Side-chain changes in an antibody Fv against a clostridial ATP-cone domain

The starting design is an antibody Fv whose loops sit across helices and loops of an ATP-cone domain-containing protein from Clostridium. All structures and binding outcomes here come from computation, and none was measured.

Target: MNIIKKDGRIEEFKIEKLSTSLSNAASDLNFTLNKSYINIIAKDVEETLKSIRKDNGKTSSYEVIGVVIDTLKNEKFSDVLRAYVKYRK

Starting design: VH: QVQLVQSGAEVKKPGASVKVSCKASGYDFTKDVIHWVRQAPGQGLEWMGYIRPARGRTSYHQNFKDRVTMTRDTSISTAYMELSRLRSDDTAVYYCARDILSPSEDDNQEIWGQGTTVTVSS VL: DIVMSQSPSSLSASVGDRVTITCKSSQSLYDSPQNVNDLAWYQQKPGKSPKLLIYWGNKLESGVPDRFSGSGSGTDFTLTISSLQPEDFATYYCQQLDSGFTFGQGTKLEIK

A model of the two together, with the target as the first chain:
């Protein structure tokens, strides 16, 4: 799975980078979340992206952000969702 | 008041299955993660897995992956853990727990069910 | 899986004693972005469900007496009871929440 970044670069999707992004969002709002829960959310996002893209193998930074927001909303992680949206601006 | 109430004790034969229920009250059942943890007699706590009730998504510990199924029925705020192909070493007390270290201090209250004793004997 | 090792497996102590229990993880539990450790301590009395004492490595849960404290970081953690009370006789577990939700094997604390 590859991500097309805002500047046009192509980068491999790495679940660890998504997990770090979620940790940073939580930290910015003084909202803490155990890393096991962060990894759960990141895995859900990865599985959703794989389902949407199947064998096409490409996604965008905007699609990743949208899937993160949708995952957090549908799983009712409201505090994490608020932190993530604010972190992404 | 938040509480988790589990189904009663079960006695099973090897090879059978058991399904333990965990009924939640006092909060929005769809918001929080339900963990299942077991404890064999005289032994420590063993994490089995979790279910997220909103969409029913699960994650299982590798040791139970092939034998455990966790489900829920949101209309009655109840989580279920089913363990198949029972062995004598599955004899344990089985606990459900809400939000093992949930992140919000304002709303966070870790709550455990009272436990369900499952005895597997030939 | 992260392996959690507790020491000692059991100990006897008198009311009023200072007691320490250690927990070692096979991998660091420190989360640098959040500046916390994904480690908790539980107390369990016979026939009862576990009770959370300490989370994030060193934060005291609401309603838990302040004679309980947690310390350490990374791979080495300590639960301390500063002045042992009769109600503190129980089994104590550490739990990692960095990768999965695994518990240590437990430390049984008995009154002498």
């Amino acid at each position: 799975m590859n991500i097309i970044k805002k500047d046009g670069r192509i980068e491999e999707f790495k679940i660890e980078k998504l997990s770090t992004s979620l940790s940073n969002a939580a930290s910015d709002l003084n909202f803490t979340l155990n890393k096991s829960y962060i990894n759960i959310i990141a895995k859900d996002v990865e599985e959703t992206l794989k389902s949407i893209r199947k064998d096409n193998g490409k996604t965008s930074s905007y699609e990743v952000i949208g899937v993160v927001i949708d995952t957090l909303k549908n799983e009712k992680f409201s505090d994490v969702l608020r932190a993530y949206v604010k972190y992404r601006k | 008041q938040v509480q988790l109430v589990q189904s009663g004790a079960e006695v099973k034969k090897p090879g059978a299955s058991v399904k333990v229920s965990c009924k939640a009250s006092g909060y929005d059942f769809t918001k929080d993660v339900i963990h299942w943890v077991r404890q064999a007699p005289g032994q420590g706590l063993e994490w089995m897995g979790y279910i997220r009730p909103a969409r029913g998504r699960t994650s299982y510990h590798q040791n139970f992956k092939d034998r455990v199924t966790m489900t829920r029925d949101t209309s009655i705020s109840t989580a279920y853990m089913e363990l198949s192909r029972l062995r004598s070493d599955d004899t344990a007390v089985y606990y459900c727990a809400r939000d093992i270290l949930s992140p919000s201090e304002d709303d966070n209250q870790e709550i455990w069910g009272q436990g369900t004793t499952v005895t597997v004997s030939s | 899986d992260i392996v959690m090792s507790q020491s000692p497996s059991s100990l006897s102590a008198s009311v009023g004693d200072r007691v320490t229990i250690t927990c070692k993880s096979s991998q660091s539990l420190y989360d640098s972005p959040q500046n916390v450790n994904d480690l908790a301590w539980y107390q369990q009395k016979p026939g009862k469900s576990p009770k959370l004492l300490i989370y994030w490595g060193n934060k005291l849960e609401s309603g838990v007496p302040d004679r309980f404290s947690g310390s350490g970081s990374g791979t080495d953690f300590t639960l301390t009871i500063s002045s042992l009370q009769p109600e503190d006789f129980a089994t104590y577990y550490c739990q990692q929440l960095d990768s999965g939700f695994t518990f240590g094997q437990g430390t049984k604390l008995e009154i002498k």

Numbering is sequential along each chain, not by an antibody scheme. Binder residues are marked VH or VL, and unmarked residues are the target's. VL lies along S23, S27 and the stretch from T32 to S36, both chains meet Y37 and I40, and VH reaches K76 and an acidic patch of D44, E47 and E75. Each mutant is compared with the parent sequence, the best design so far.

What does VH T30L + VL F101H do, when the threonine hydrogen-bonds to K76 and the phenylalanine rests on S36, Y37 and I40? It is predicted to destabilize the complex. No reliable structure emerges, but leucine cannot make that side-chain bond and histidine is more polar than phenylalanine, so either could contribute.

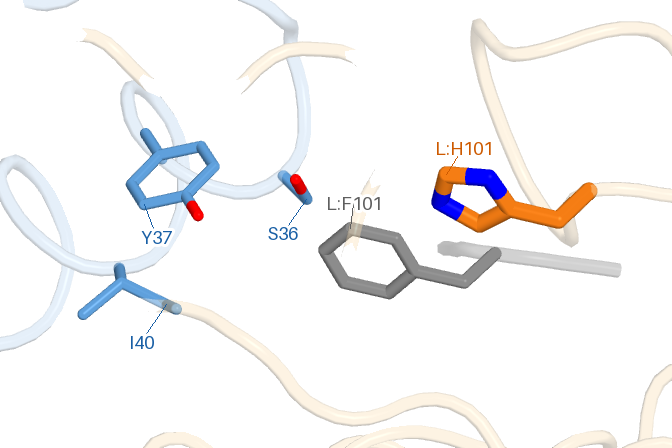
VL F101H near S36, Y37 and I40, with the old side chain gray, the new one orange and target residues blue. Dashes in these pictures mark polar contacts in a single prediction; the text counts only contacts that most of the models share.

VH Y50 lies against I40, while VL L97 touches N34 and bonds to S36 through its backbone. How does VH Y50A + VL L97I fare? It is predicted to destabilize the complex greatly. Its placement is uncertain; alanine may uncover I40, and isoleucine's branching may disturb the backbone beside S36.

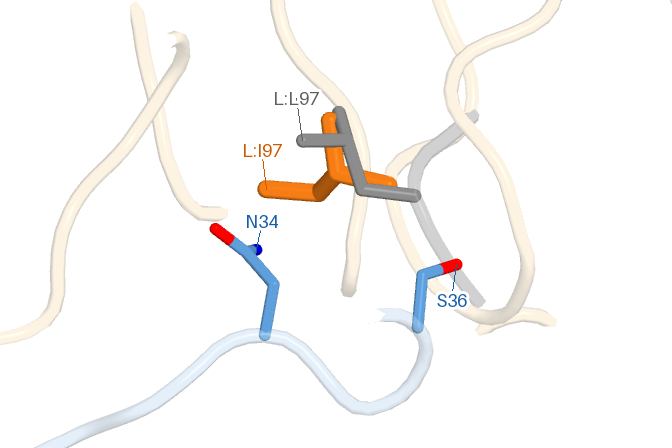
VL L97I, laid onto the parent's pose, with N34 and S36.

What follows from VL D31K + VL F101L, which replaces a hydrogen-bond partner of S23 and the ring on S36, Y37 and I40? Strong destabilization is predicted, with no dependable geometry. Lysine might be repelled by K35, or leucine might fill the ring's space poorly.

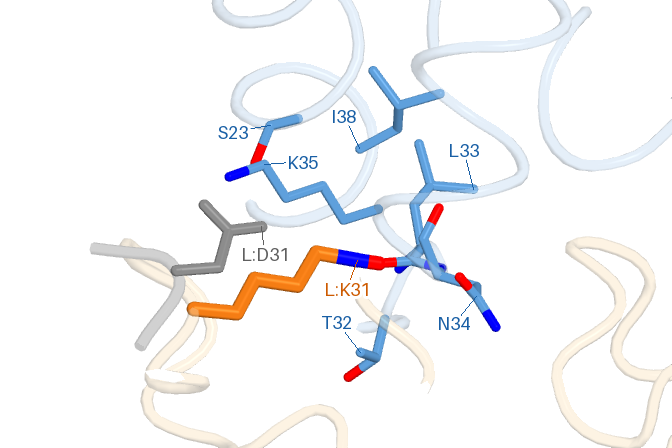
VL D31K with S23, T32, L33, N34, K35 and I38.

How about VH K31G + VH P103N + VL F101Y, at residues touching K76, L33 and the surface around Y37, respectively? The mutant is predicted to destabilize the complex severely, and its contacts are unresolved. Three unfavorable mutants now replace VL F101, suggesting that phenylalanine suits this spot, though none isolates it.

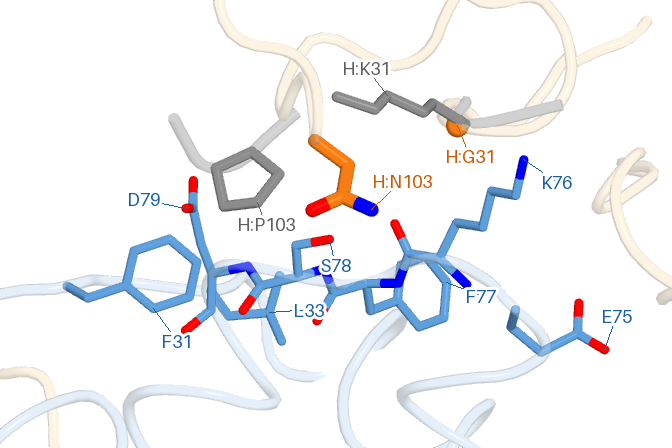
VH P103N and VH K31G, overlaid on the parent's pose, with F31, L33 and E75 through D79.

VH R57 forms salt bridges with D44 and E47, and VL D31 bonds to S23. What happens with VH R57F + VL D31S? Predicted stability is about the same, and the parent sequence stays. The ring lies on D44 and E47, serine grazes K35, and VH L101 gains contact with Y37 and F77. New packing may offset the lost polar bonds.

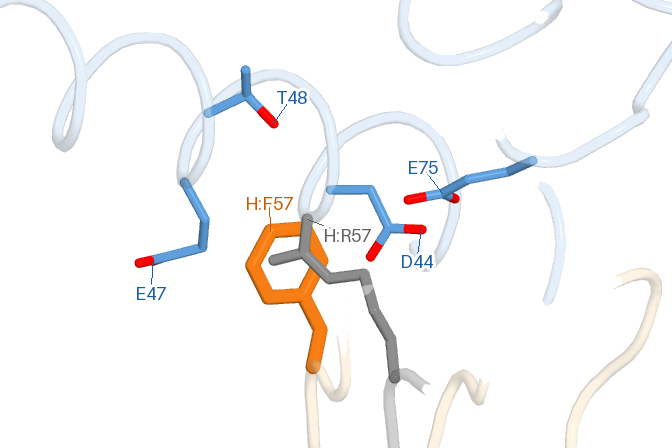
VH R57F with D44, E47, T48 and E75.

What of VH K31Q + VH A54R + VH R57K, where the old residues meet K76, E75 and the D44 and E47 pair? This combination is predicted to destabilize the complex. Without a trustworthy structure the cause is unclear, though arginine may be too bulky for alanine's place.

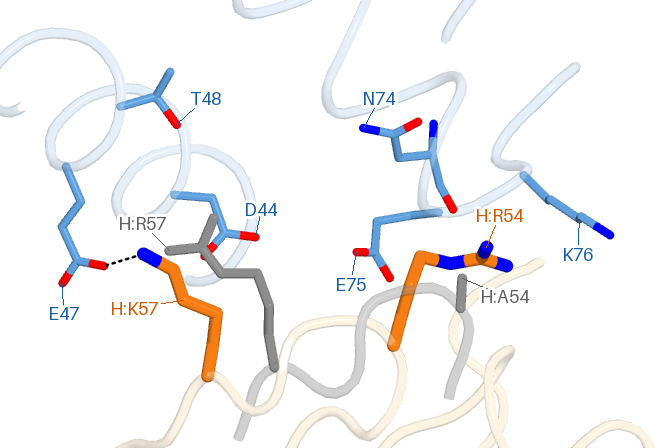
VH R57K and VH A54R with D44, E47, T48, N74, E75 and K76.

VH D32 has no steady target contact, while VH R52 touches I40 and pairs with D44. What does VH D32F + VH R52Y bring? It is predicted to stabilize the complex and becomes the parent sequence. Tyrosine nestles against Y37, I40 and F77 and hydrogen-bonds to the E75 backbone, whereas phenylalanine only brushes Y37. An aromatic ring probably suits this hydrophobic cluster better than arginine, although either change could contribute.

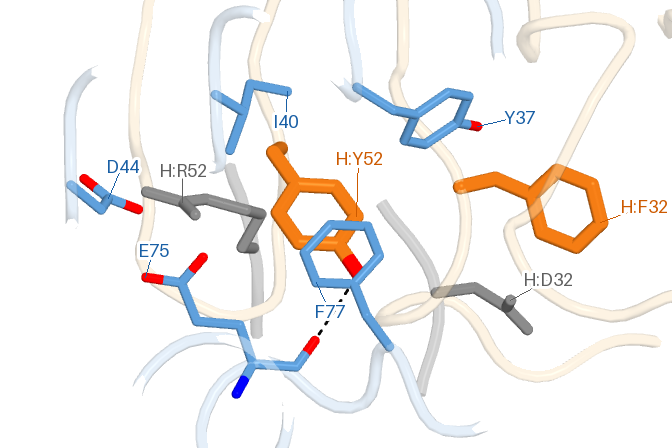
VH R52Y and VH D32F with Y37, I40, D44, E75 and F77.

How does VH S104R + VL D38Y compare, given that the serine grazes D79 and the aspartate now pairs with K35? Stabilization is predicted, and both changes are carried forward. Arginine finds no steady partner, while tyrosine covers N34 and K35 and bonds to the L33 backbone. That fit against the target loop may repay the lost salt bridge.

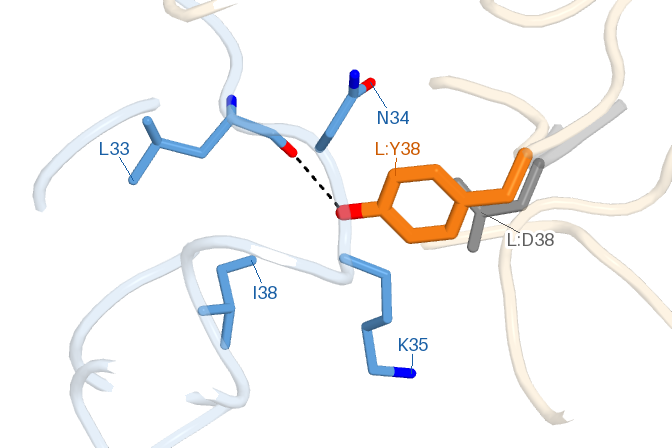
VL D38Y with L33, N34, K35 and I38.

VH R55 touches D44 and pairs with E75; VL P33 rests on S23 and N24, its backbone bonded to S27. What comes of VH R55I + VL P33S? The pair is predicted to destabilize the complex. Isoleucine keeps only packing against E75, and serine hydrogen-bonds to N24. Losing the charge pair, proline's rigidity or both may be responsible.

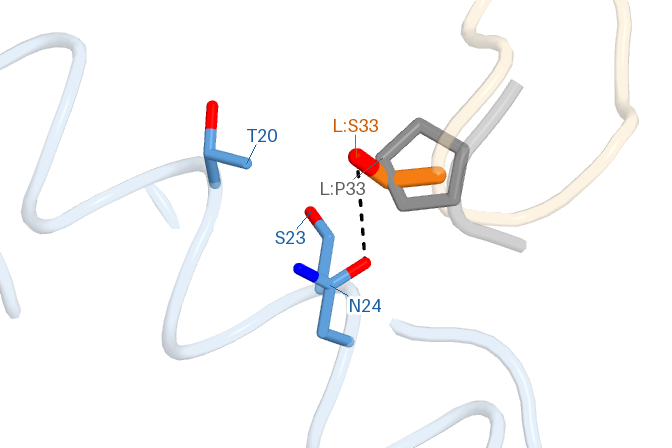
VL P33S with T20, S23 and N24.

What does VH S102W + VL Y38A do, replacing a serine that skims F31 and T32 and the tyrosine along L33, N34 and K35? A large destabilization is predicted. Tryptophan reaches Y37 and F77, but alanine makes no lasting contact. The added ring apparently cannot make up for the missing one, or brings strain of its own.

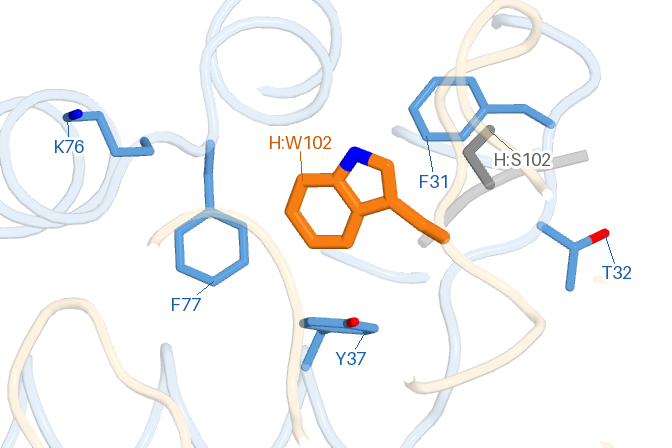
VH S102W with F31, T32, Y37, K76 and F77.

VH F32 brushes Y37, and VH R57 lies along I40 and K43 while pairing with D44 and E47. How does VH F32M + VH R57E fare? It is predicted to destabilize the complex. Methionine keeps the faint Y37 contact, while glutamate sits close to D44 and E75, making repulsion between acids the likely cause.

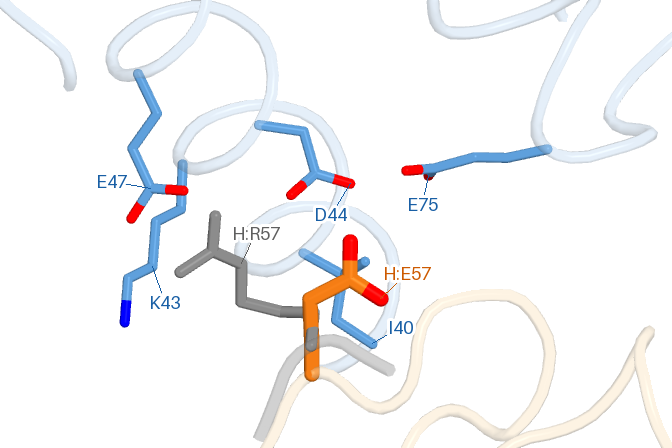
VH R57E with I40, K43, D44, E47 and E75.

What about VH E105Q + VL Q34K, where the glutamate grazes D79 and the old glutamine touches S23 and T32 and bonds to the L33 backbone? The complex is predicted to be much less stable. Lysine bonds to S23 instead of L33, neighboring VL P33 loses its hold on S23 and S27, and VH Q105 has no steady contact. Disruption of this VL loop seems the likelier explanation.

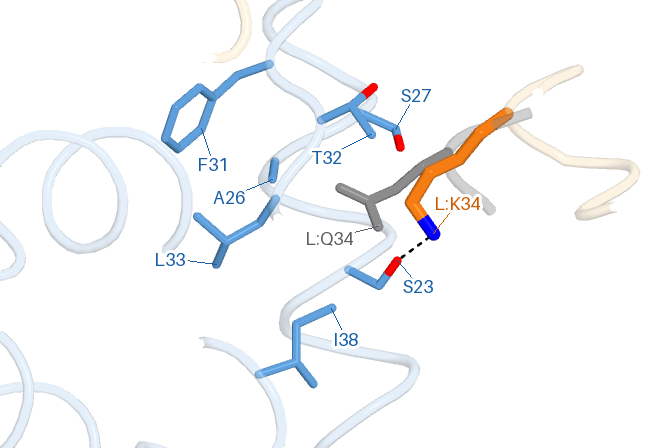
VL Q34K with S23, A26, S27, F31, T32, L33 and I38.

VH R55 meets D44 and E75, while VH R104 lacks a regular partner. What results from VH R55W + VH R104K? Destabilization is predicted. Tryptophan spreads over I40, I41, D44, T71 and F77, and lysine skims N30 and F31. The E75 salt bridge is gone, however, and VH Y52 loses its Y37 contact and E75 backbone bond, so the large ring may crowd a useful neighbor.

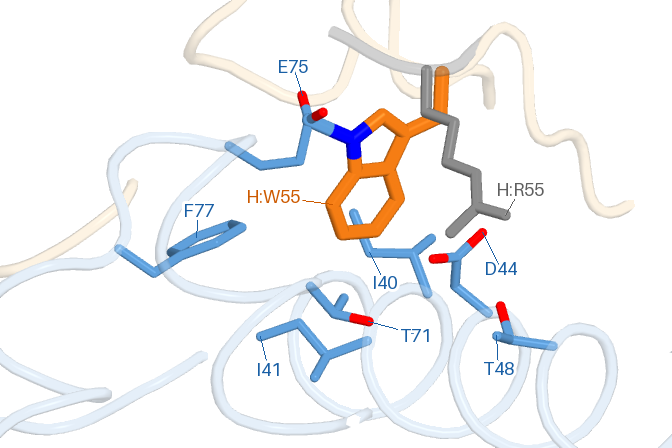
VH R55W with I40, I41, D44, T48, T71, E75 and F77.

What happens when VH R57F + VH E105Q + VL Y38W replaces the arginine at D44 and E47, the glutamate near D79 and the tyrosine along L33 to K35? Predicted stability hardly moves, and the parent sequence is kept. Phenylalanine lies on K43, D44 and E47, glutamine still grazes D79, and tryptophan covers T32, N34 and K35. Broad ring contacts may stand in for polar bonds.

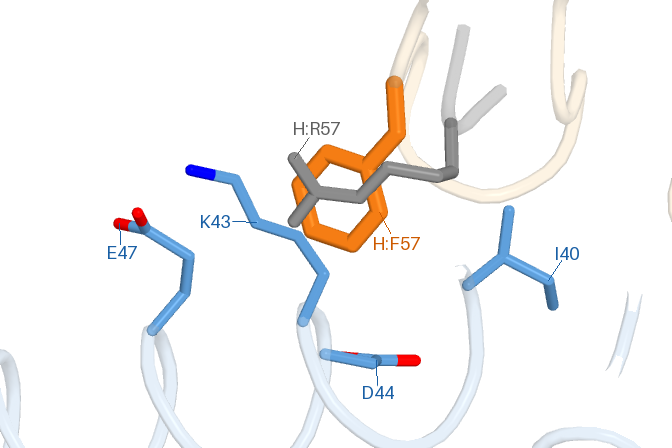
VH R57F with I40, K43, D44 and E47.

VH Y52 sits among Y37, I40 and F77, bonded to the E75 backbone, and VL D98 pairs with K35. How does VH Y52H + VL D98E compare? It is predicted to leave stability essentially unchanged and is not retained. Histidine touches I40 and F77 and bonds to E75, while glutamate keeps the salt bridge. Each seems to preserve its predecessor's role.

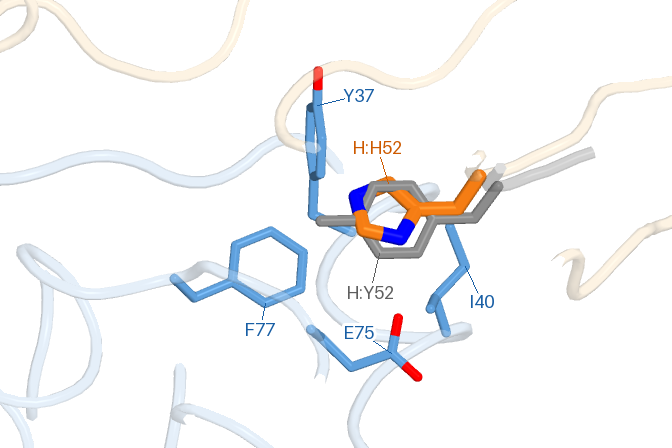
VH Y52H with Y37, I40, E75 and F77.

VH D99 bonds to N34 and S36, it and VH L101 touch Y37, and VL Y38 lines L33 to K35. What does VH D99E + VH L101R + VL Y38D do? It is predicted to stabilize the complex and becomes the parent sequence. Glutamate keeps both bonds, adding N34 packing and a backbone bond to Y37. Arginine lies across Y37 and F77, bonds to the K76 backbone and pairs with D79, while aspartate restores the K35 salt bridge. Longer reach and matched charges probably help, though their shares cannot be separated.

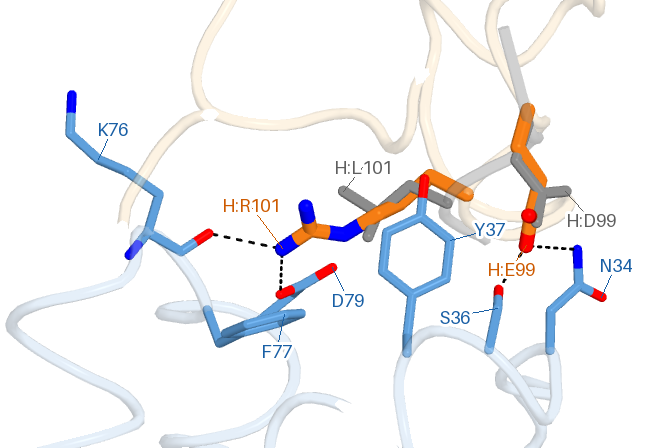
VH L101R and VH D99E with N34, S36, Y37, K76, F77 and D79.

What follows from VH A54H + VL Q34Y, when the alanine touches E75 and the glutamine meets S23, T32 and the L33 backbone? The mutant is predicted to destabilize the complex. Histidine contacts N74 through K76, and tyrosine keeps the L33 bond while reaching A26 and S27. Yet VH R55 lets go of D44 and T48, and VL V36 of T32, so the added bulk may displace neighbors.

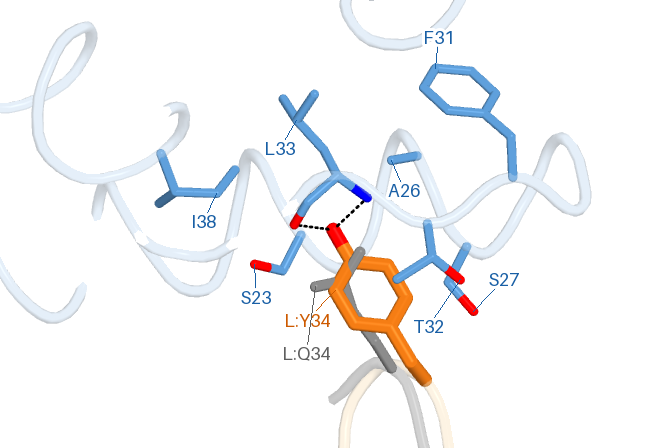
VL Q34Y with S23, A26, S27, F31, T32, L33 and I38.

VH K31 rests on K76, VH S102 skims F31 and T32, and VH E105 lies near the like-charged D79. What comes of VH K31G + VH S102G + VH E105P? No appreciable shift in stability is predicted, so the parent sequence stands. The glycines make only glancing contacts, and proline none that persists. Relief of repulsion may be balanced by VH R104 losing the contacts it has with L29 and F31 in the parent.

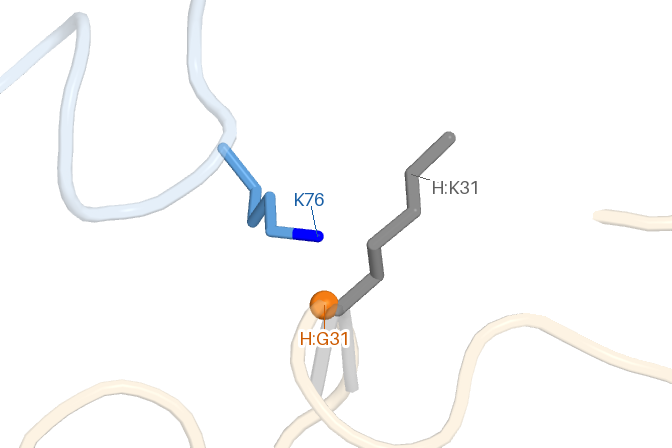
VH K31G with K76.

The best design overall is VH D32F + VH R52Y + VH D99E + VH L101R + VH S104R, with VL back at its starting sequence. It is predicted to form a far more stable complex than the starting design, with moderate confidence in the modelled interface.

Final design: VH: QVQLVQSGAEVKKPGASVKVSCKASGYDFTKFVIHWVRQAPGQGLEWMGYIYPARGRTSYHQNFKDRVTMTRDTSISTAYMELSRLRSDDTAVYYCAREIRSPREDDNQEIWGQGTTVTVSS VL: DIVMSQSPSSLSASVGDRVTITCKSSQSLYDSPQNVNDLAWYQQKPGKSPKLLIYWGNKLESGVPDRFSGSGSGTDFTLTISSLQPEDFATYYCQQLDSGFTFGQGTKLEIK

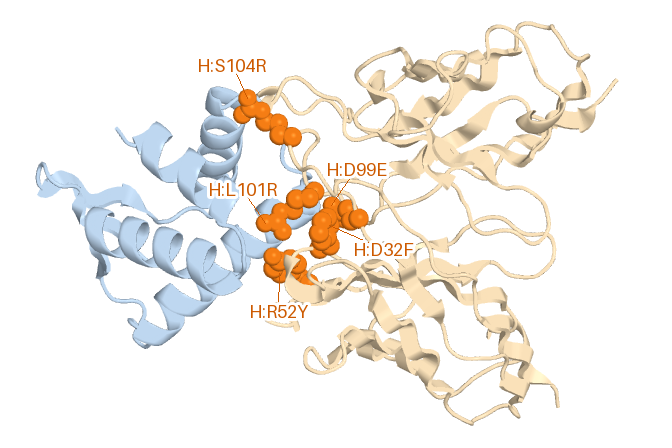
The whole final complex, with the target pale blue, the binder pale orange and side chains that differ from the start as orange spheres.

The predictions favor a binder that covers Y37, I40 and F77 while bonding to the polar groups around them. That means a hydrogen-bonding ring, tyrosine or histidine, at VH 52, an acid reaching N34 and S36 at VH 99, and arginine extending to D79 at VH 101. The acidic patch is well served by arginines at VH 55 and VH 57, though phenylalanine appears tolerable at the latter. Across the interface, they favor glutamine at VL 34 for the L33 backbone, an acid at VL 98 for K35, and aspartate or a large aromatic at VL 38 to engage the same lysine.

Since every mutant combines changes, these preferences are inferences. The predictions argue against an acid at VH 57, alanine at VL 38, lysine at VL 31 or VL 34, bulk at VH 54, and replacing VH Y50 or VL F101. They also caution against large rings that touch more of the target while costing their neighbors hydrogen bonds and packing.